# Reading the interface between a minibinder and an ECF sigma factor

The surface this binder covers is a mostly helical patch on an ECF-subfamily RNA polymerase sigma-70 factor from Bacillota. It mixes leucines and aromatic rings with charged side chains, and the 78-residue minibinder lays two helices across it. Every complex described here is a computed model, and every outcome is a prediction rather than a measurement.

Target sequence: MVGYIRENQTYFYRLAYQYVGDRDLAMDLVQDAVVKALQHWESLREPEAVRSWFYRILVRECLSFLRQNRRVIYLAEPPEQIQSSQESALEDREALQQAIDRLSPKLKTVVLLRFYEEMQLSEIAEITGTNLSTVKSRLYKGLKKLRESLQEG

Starting binder: NPNLTPGEKERHREISVEILGIIAKLEPAALALDAIIEKLEKEGNGGNEEIIKRLREIIQVLEEKESALFRIIKELSQ

Predicted starting complex, target first:
């Protein structure tokens, strides 16, 4: 378990970065996921399931962060420092990244796991806590929205 | 490639849209092959095992090509 987490840090950071667009925030999310994995390692019953198990924790951390940021925006203007950092990171993103950013969190998750982590649909279902039919529906919808977003750009 | 001209970036976007269209066609094909496997499994005779294996291998290839096509989109976006 520890060896797996250490050897795959780059992949974890790249995934988190797709959600937040900020290097420091992505590092924080990965570290939070690692801490939770170490606290709950006994819930991993089979060593061969460590990838889907850890990605479940990581995706949950990323989605929770996005939900918290949405609430901050509704309650008040975000702190100027945070707002400026997010705007700068988004302005540096290419058309594909902007199209991915426009996806809802649930669609974004399936697209990232399928095409950036190159996971099988059954593993994505385990990570997201959904069934295979839901994963397929989200993937199809996500691909359609990506294509539409790139056509508009 | 950070040195692309605006015209080259626009062409790459257009190519990426076309490639996404191809991926969107391949995904239903893989699903249709899964459905054929389910029909063959329900027949329950031993004559279908090799055909089912070959169909699964084809589905694997389709998924690998979808991933490879998406990698090209990522390269075009750099």
């Amino acid at each position: 378990m520890v060896g797996y987490i250490r050897e795959n840090q780059t992949y974890f950071y790249r995934l988190a970065y797709q959600y937040v667009g900020d290097r420091d925030l992505a590092m924080d999310l990965v570290q939070d996921a690692v801490v939770k994995a170490l606290q709950h390692w006994e819930s991993l019953r089979e060593p061969e399931a460590v990838r889907s198990w850890f990605y479940r924790i990581l995706v949950r951390e990323c989605l929770s962060f996005l939900r918290q940021n949405r609430r901050v925006i509704y309650l008040a203007e975000p702190p100027e420092q945070i707002q400026s950092s997010q705007e700068s990171a988004l302005e540096d993103r290419e058309a594909l990244q902007q199209a991915i950013d426009r996806l809802s969190p649930k669609l974004k998750t399936v697209v990232l796991l399928r095409f950036y982590e190159e996971m099988q649909l059954s593993e994505i279902a385990e990570i997201t806590g959904t069934n295979l039919s839901t994963v397929k529906s989200r993937l199809y919808k996500g691909l359609k929205k990506l294509r539409e977003s790139l056509q508009e750009g | 490639n950070p040195n692309l001209t605006p015209g080259e970036k626009e062409r790459h976007r257009e190519i990426s849209v076309e490639i996404l269209g191809i991926i969107a066609k391949l995904e239903p094909a893989a699903l249709a092959l899964d459905a054929i496997i389910e029909k063959l499994e329900k027949e329950g005779n031993g004559g279908n095992e090799e055909i089912i294996k070959r169909l699964r291998e084809i589905i694997q290839v389709l998924e690998e090509k979808e991933s490879a096509l998406f990698r090209i989109i990522k390269e075009l976006s750099q």

The binder's first helix runs along the target from Lys136 to Gly153, while its second faces the target's Leu96, Arg114, Phe115, Tyr116 and Glu118. Throughout, residues numbered up to 78 are the binder's, and higher numbers are the target's. Each variant is built on and compared with the best design so far, called the parent.

## Around the target's Phe115

Ile23Leu/Arg71Lys makes a conservative substitution in each helix. Ile23 rests against the target's Phe115 and Leu143, and Arg71 forms a salt bridge with Glu118. In silico the variant is about level with the parent, which stays in place. Leu23 touches only Leu143, but Lys71 keeps the bridge, and the binder's Glu27 and Phe70 pick up Tyr140 and Leu143, respectively. Preserving both hydrophobicity and charge probably keeps the difference small.

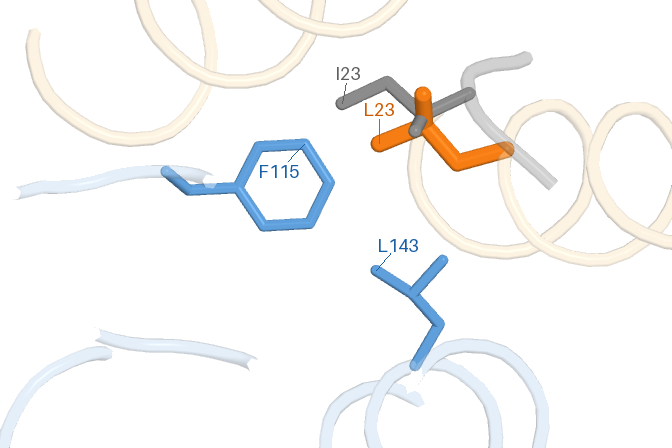
Ile23Leu beside target Phe115 and Leu143, with the old side chain in gray, the new one in orange and target residues in blue. Each close-up shows one of several predicted models, with close polar atoms joined by dashes; some don't hold up in repeat predictions, and the text doesn't count them.

Arg13Asn/Glu66Tyr replaces an arginine lying against the target's Leu150 and Gly153 and a glutamate paired with Arg114. This variant underperforms in silico. Asn13 only grazes Ala95 and Leu150, and Tyr66 trades the salt bridge for contact with Phe115, which the binder's Ile23 no longer reaches. The shorter reach at 13, the lost charge at 66, or both could be responsible.

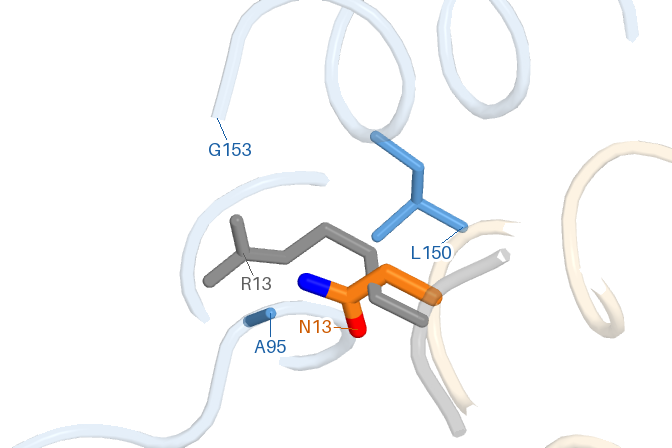
Arg13Asn with target Ala95, Leu150 and Gly153.

In Glu66Ile/Phe70Val, the same glutamate changes along with a phenylalanine nestled among the target's Leu96, Phe115, Tyr116 and Leu146. The pair underperforms by a wide margin in silico. The binder cannot be placed reliably, so there are no new contacts to read. Valine may be too small to fill the ring's space, although the partner for Arg114 disappears too.

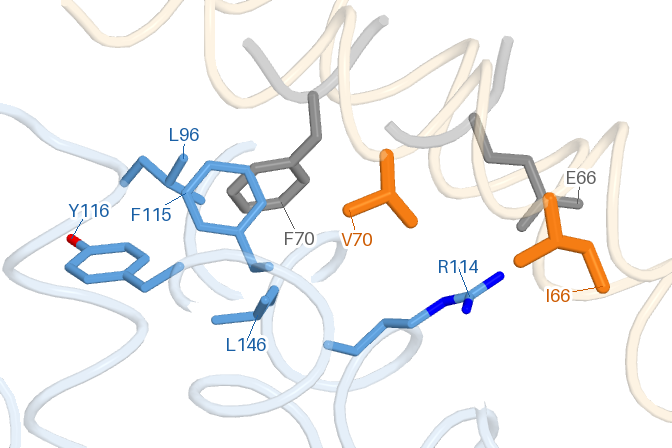
Phe70Val and Glu66Ile with target Leu96, Arg114, Phe115, Tyr116 and Leu146.

## The flanks, from Leu150 to Glu118

Val17Leu/Arg71Trp alters the valine that sits against the target's Arg147, Leu150 and Gln151, plus the arginine bridging to Glu118. In silico, it underperforms the parent. Leu17 keeps the same neighbors, whereas Trp71 finds no lasting contact. Losing the charge pair, which lysine preserved earlier, is a plausible cause, but a poorer fit at 17 cannot be excluded.

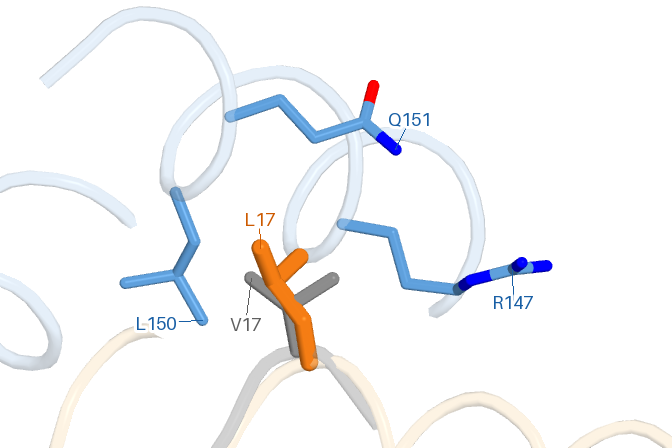
Val17Leu with target Arg147, Leu150 and Gln151.

Ser67Thr/Ser77Met enlarges two serines on the second helix. Ser67 hydrogen-bonds to the target's Arg114 and touches Glu118, while Ser77 meets Leu96. The variant outperforms in silico and becomes the parent, carrying both substitutions forward. Thr67 keeps serine's contacts, and Met77 reaches Ala95 as well as Leu96. Elsewhere, the binder's Glu63 gains Leu121 and Ile23 loses Phe115. Threonine's methyl group may steady the hydrogen bond, or methionine may add useful packing; the two effects are not separated.

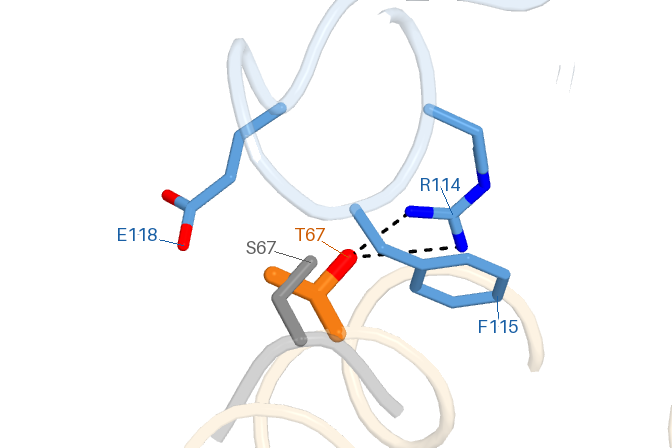
Ser67Thr with target Arg114, Phe115 and Glu118.

## The Phe115 and Tyr116 pocket and its surroundings

Ile23Leu/Lys74Trp changes the isoleucine, now touching just Leu143, and a lysine that lies along the target's Tyr116 and hydrogen-bonds to the backbone of Phe115. It underperforms heavily in silico. Leu23 still meets Leu143, and Trp74 contacts Leu96 and Tyr116 without making the hydrogen bond. Since Ile23Leu was tolerated in another pairing, suspicion leans toward position 74, where added bulk may not make up for a specific polar contact.

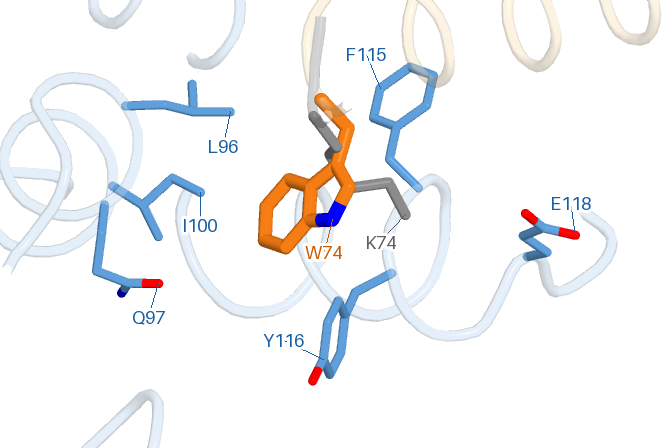
Lys74Trp with target residues including Leu96, Phe115, Tyr116 and Glu118.

Asp34Asn/Glu63Pro/Phe70Trp spans both helices. In the parent, Asp34 pairs with the target's Lys136, Glu63 makes a backbone hydrogen bond to Arg114 and touches Leu121, and Phe70 occupies its hydrophobic pocket. The trio greatly underperforms in silico. Asn34 loses its partner, which pairs with the binder's Glu27 instead, and Pro63 keeps only the backbone bond. Trp70 reaches Ile100, but the binder's Lys74 lets go of Phe115 and Tyr116. A lost charge, a proline within a helix and an oversized ring could each contribute.

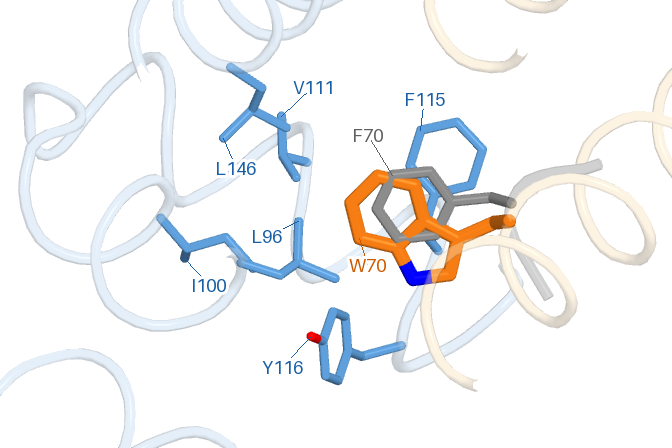
Phe70Trp with target Leu96, Ile100, Val111, Phe115, Tyr116 and Leu146.

Arg13Val/Glu63Gln/Ile73Val also changes Glu63, together with Arg13, which in this parent only brushes Ala95, Leu150 and Gly153, and Ile73, which leans on the target's Leu96. The result underperforms in silico. Gln63 retains the backbone bond but loses Leu121, while Val13 just skims Leu150 and Val73 hardly reaches Leu96. Several small losses of packing may be adding up.

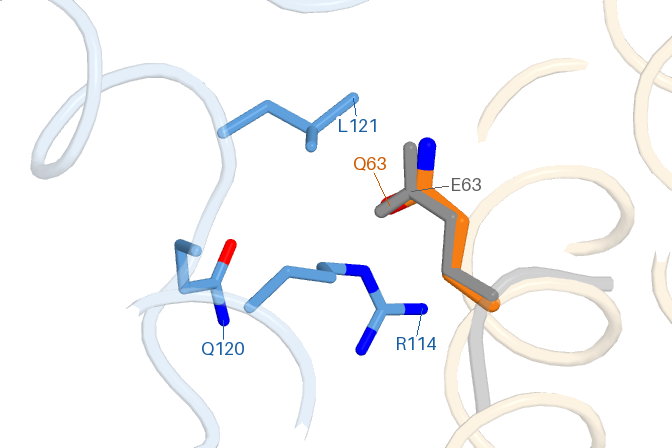
Glu63Gln with target Arg114, Gln120 and Leu121.

Leu31Arg/Phe70Trp replaces a leucine in glancing contact with the target's Lys136 and the phenylalanine in the pocket. In silico, this combination underperforms the parent. Arg31 lies against Lys136, bringing like charges together. Trp70 adds Val111 to its neighbors, but the binder's Glu63 loses Leu121 and Lys74 loses its bond to the Phe115 backbone. That bond is missing in both Trp70 variants, suggesting that the larger ring disturbs the nearby lysine.

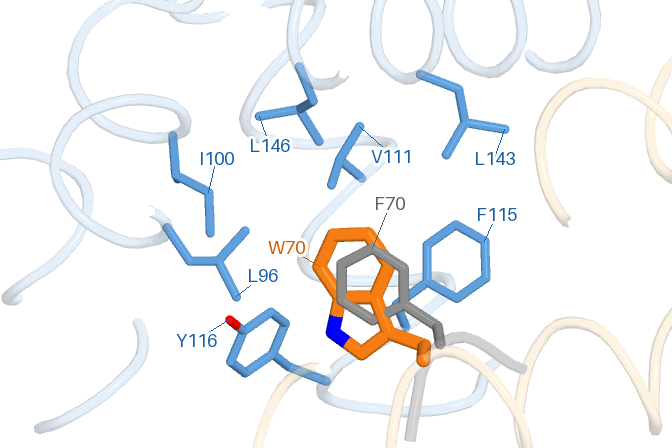
Phe70Trp with target residues including Val111, Phe115, Tyr116 and Leu143.

Asp34Leu/Phe70Met/Ile73Tyr swaps out the partner of the target's Lys136, the pocket ring and the isoleucine on Leu96. It underperforms severely in silico, and no dependable binding arrangement emerges. Contacts cannot explain the result, but chemically the variant gives up a charge and exchanges a flat ring for a flexible chain, with extra bulk next door.

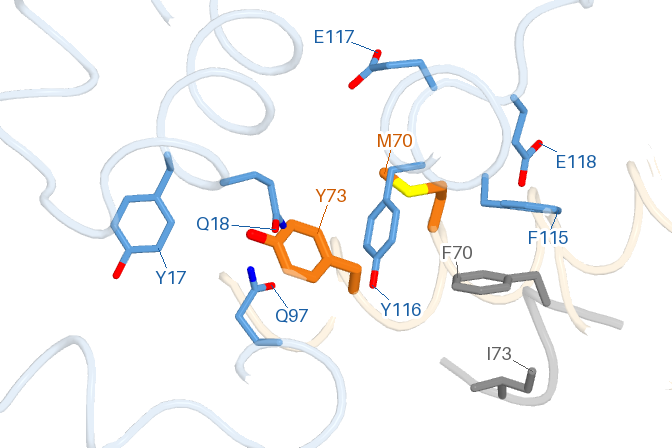
Phe70Met and Ile73Tyr laid onto the parent's pose, with target residues including Phe115, Tyr116 and Glu118.

## Along the target's C-terminal helix and over to Leu96

Arg13Ala/Met77Arg changes the arginine lightly touching the target's Ala95, Leu150 and Gly153, and the methionine covering Ala95 and Leu96. The variant strongly underperforms in silico. Ala13 makes no persistent contact, and Arg77 keeps only Leu96. Removing the long side chain at 13 may be costly, as may placing a charge against a leucine.

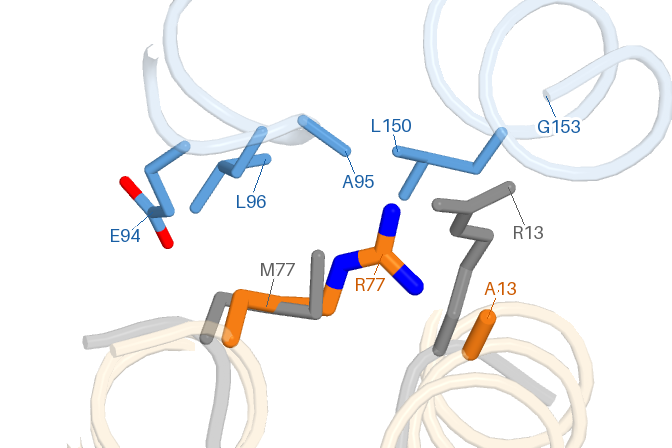
Met77Arg and Arg13Ala with target Glu94, Ala95, Leu96, Leu150 and Gly153.

Leu20His/Ala24Arg/Lys74Arg involves three different settings. Leu20 nestles against the target's Leu146, Arg147 and Leu150, Ala24 grazes Tyr140, and Lys74 holds Tyr116 and the Phe115 backbone. In silico the variant underperforms by a large margin, with its position on the target unresolved. Polar histidine may suit the leucine-rich surface poorly, though either new arginine could also interfere.

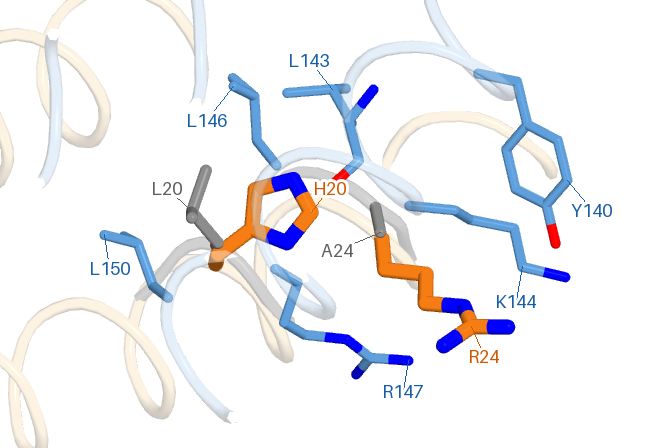
Leu20His and Ala24Arg laid onto the parent's pose, with target residues including Tyr140, Leu146, Arg147 and Leu150.

Leu20Trp/Gly21Gln enlarges that same leucine and the adjacent glycine, which is just within reach of the target's Arg147. This pair also underperforms sharply in silico and yields no trustworthy complex. One possible reading is that the helices lie too close here to accept so much added volume.

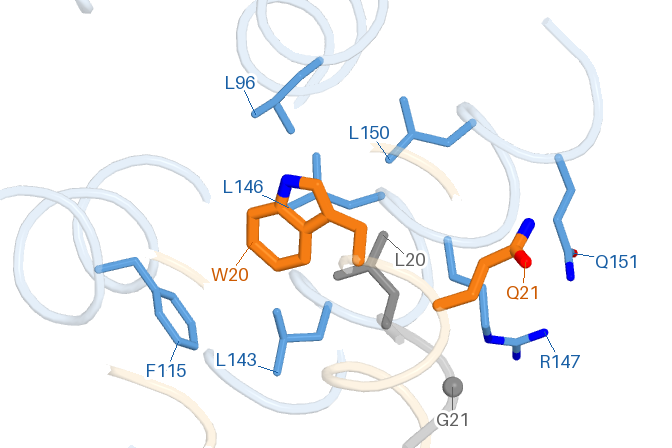
Leu20Trp and Gly21Gln with target residues including Leu143, Leu146, Arg147 and Leu150.

Arg13Lys/Met77Asn returns to the arginine near the target's C-terminus and the methionine on Ala95 and Leu96. It roughly matches the parent in silico and is not carried forward. Lys13 meets Leu150 and Gly153 and hydrogen-bonds to the latter's backbone, the binder's Val17 gains a backbone bond to Arg147, and Asn77 touches only Leu96. Lysine seems a workable stand-in for arginine, and the lost Ala95 contact is either minor or offset by these gains.

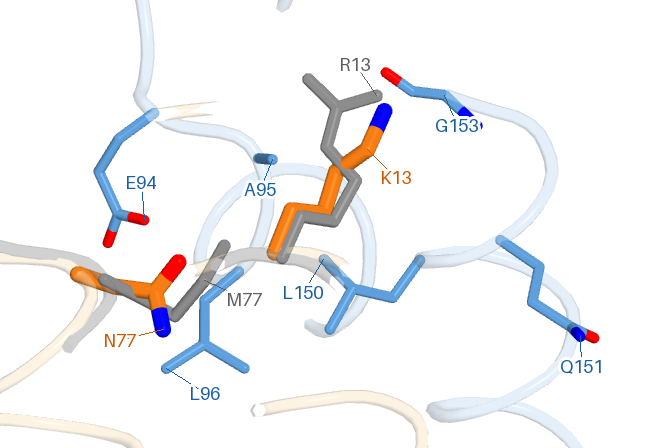
Arg13Lys and Met77Asn with target residues including Ala95, Leu96, Leu150 and Gly153.

## Tyr140 and the aromatic pocket

Ile23Arg/Pro28Leu replaces the isoleucine on the target's Leu143 and a proline resting on Tyr140. The variant underperforms drastically in silico. Its placement is too uncertain to supply contacts. A charge facing Leu143 could be unfavorable, and removing proline could alter the shape of the first helix.

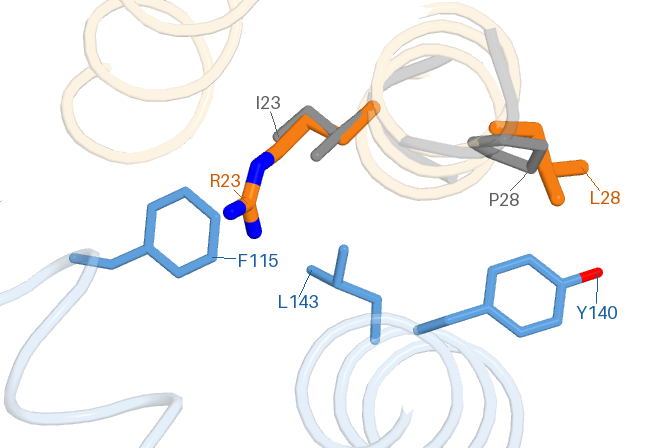
Pro28Leu and Ile23Arg laid onto the parent's pose, with target Phe115, Tyr140 and Leu143.

Pro28Glu/Glu75Ala/Met77Ser changes the proline on Tyr140, a glutamate with no regular target partner, and the methionine on Ala95 and Leu96. In silico it outperforms the parent and takes its place, with all three substitutions retained. Glu28 still touches Tyr140, Ala75 stays off the interface, and the restored Ser77 meets Leu96. The binder's Glu63 loses Leu121, but the first helix makes gains: Arg13 bonds to the Gln151 backbone, Val17 makes a backbone bond to Arg147, and Glu27 reaches Tyr140. Glutamate and alanine both favor helices, so the binder may settle better, though no single substitution can be credited.

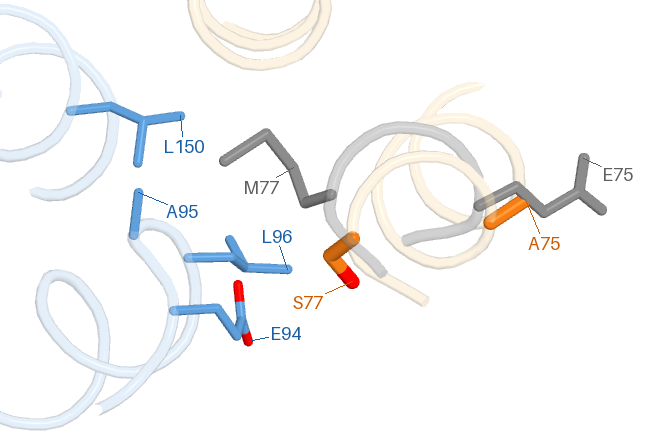
Met77Ser and Glu75Ala with target Glu94, Ala95, Leu96 and Leu150.

Phe70Val/Lys74Ile alters neighbors one turn apart. In this parent, Phe70 contacts the target's Phe115, Tyr116 and Leu146, while Lys74 bonds to the Phe115 backbone, lies along Tyr116 and pairs with Glu118. The variant underperforms by a long way in silico. Val70 reaches only Phe115, and Ile74 touches Phe115 and Tyr116 with neither polar interaction. The new hydrogen bonds from the binder's Arg13 and Val17 vanish too, hinting that a poorer fit at the pocket spreads to the other helix.

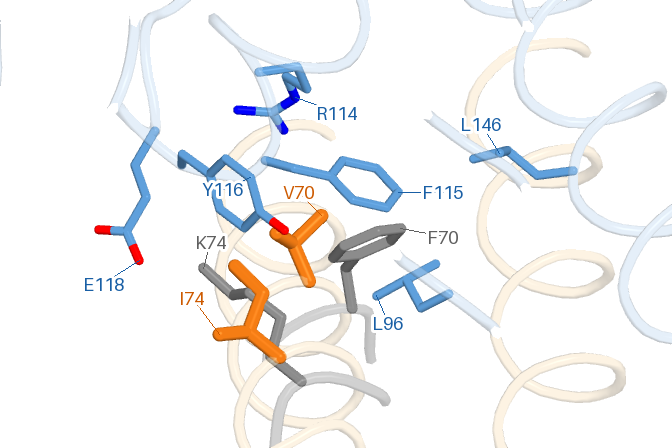
Lys74Ile and Phe70Val with target Leu96, Arg114, Phe115, Tyr116, Glu118 and Leu146.

## The whole interface

The best design overall is the Pro28Glu/Glu75Ala/Met77Ser variant. With position 77 back to serine, it differs from the start by Pro28Glu/Ser67Thr/Glu75Ala. It far outperforms the starting binder in silico, and its interface is predicted with confidence.

Final binder: NPNLTPGEKERHREISVEILGIIAKLEEAALALDAIIEKLEKEGNGGNEEIIKRLREIIQVLEEKETALFRIIKALSQ

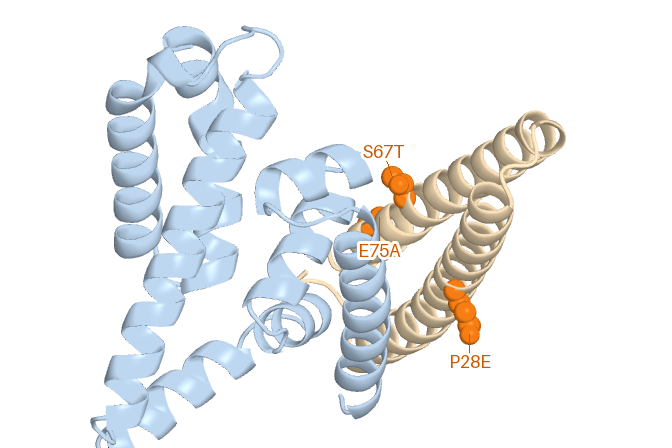
The whole final complex, with the target in pale blue, the binder in pale orange and side chains that differ from the start as orange spheres.

Because substitutions always come in groups, the preferences of single positions are inferences. On the binder's second helix, the predictions favor phenylalanine at 70 against the target's Phe115, Tyr116 and Leu146, with lysine at 74 to reach the Phe115 backbone and Glu118. Every variant that changes either one underperforms in silico. Around them, the favored pattern is a small hydroxyl side chain at 67 for Arg114, a positive charge at 71 for Glu118, and isoleucine at 73 on Leu96. Position 77 appears to accept several uncharged residues.

On the first helix, the predictions favor a long, positive side chain at 13, aliphatic residues at 17, 20 and 23 along the target's C-terminal helix, and aspartate at 34 opposite Lys136. Glutamate at 28 fits beside Tyr140, at least in the company of Ala75 and Ser77. They argue against shrinking or enlarging the ring at 70, putting bulky or polar groups at 20 and 23, and trading salt bridges or backbone hydrogen bonds for hydrophobic bulk.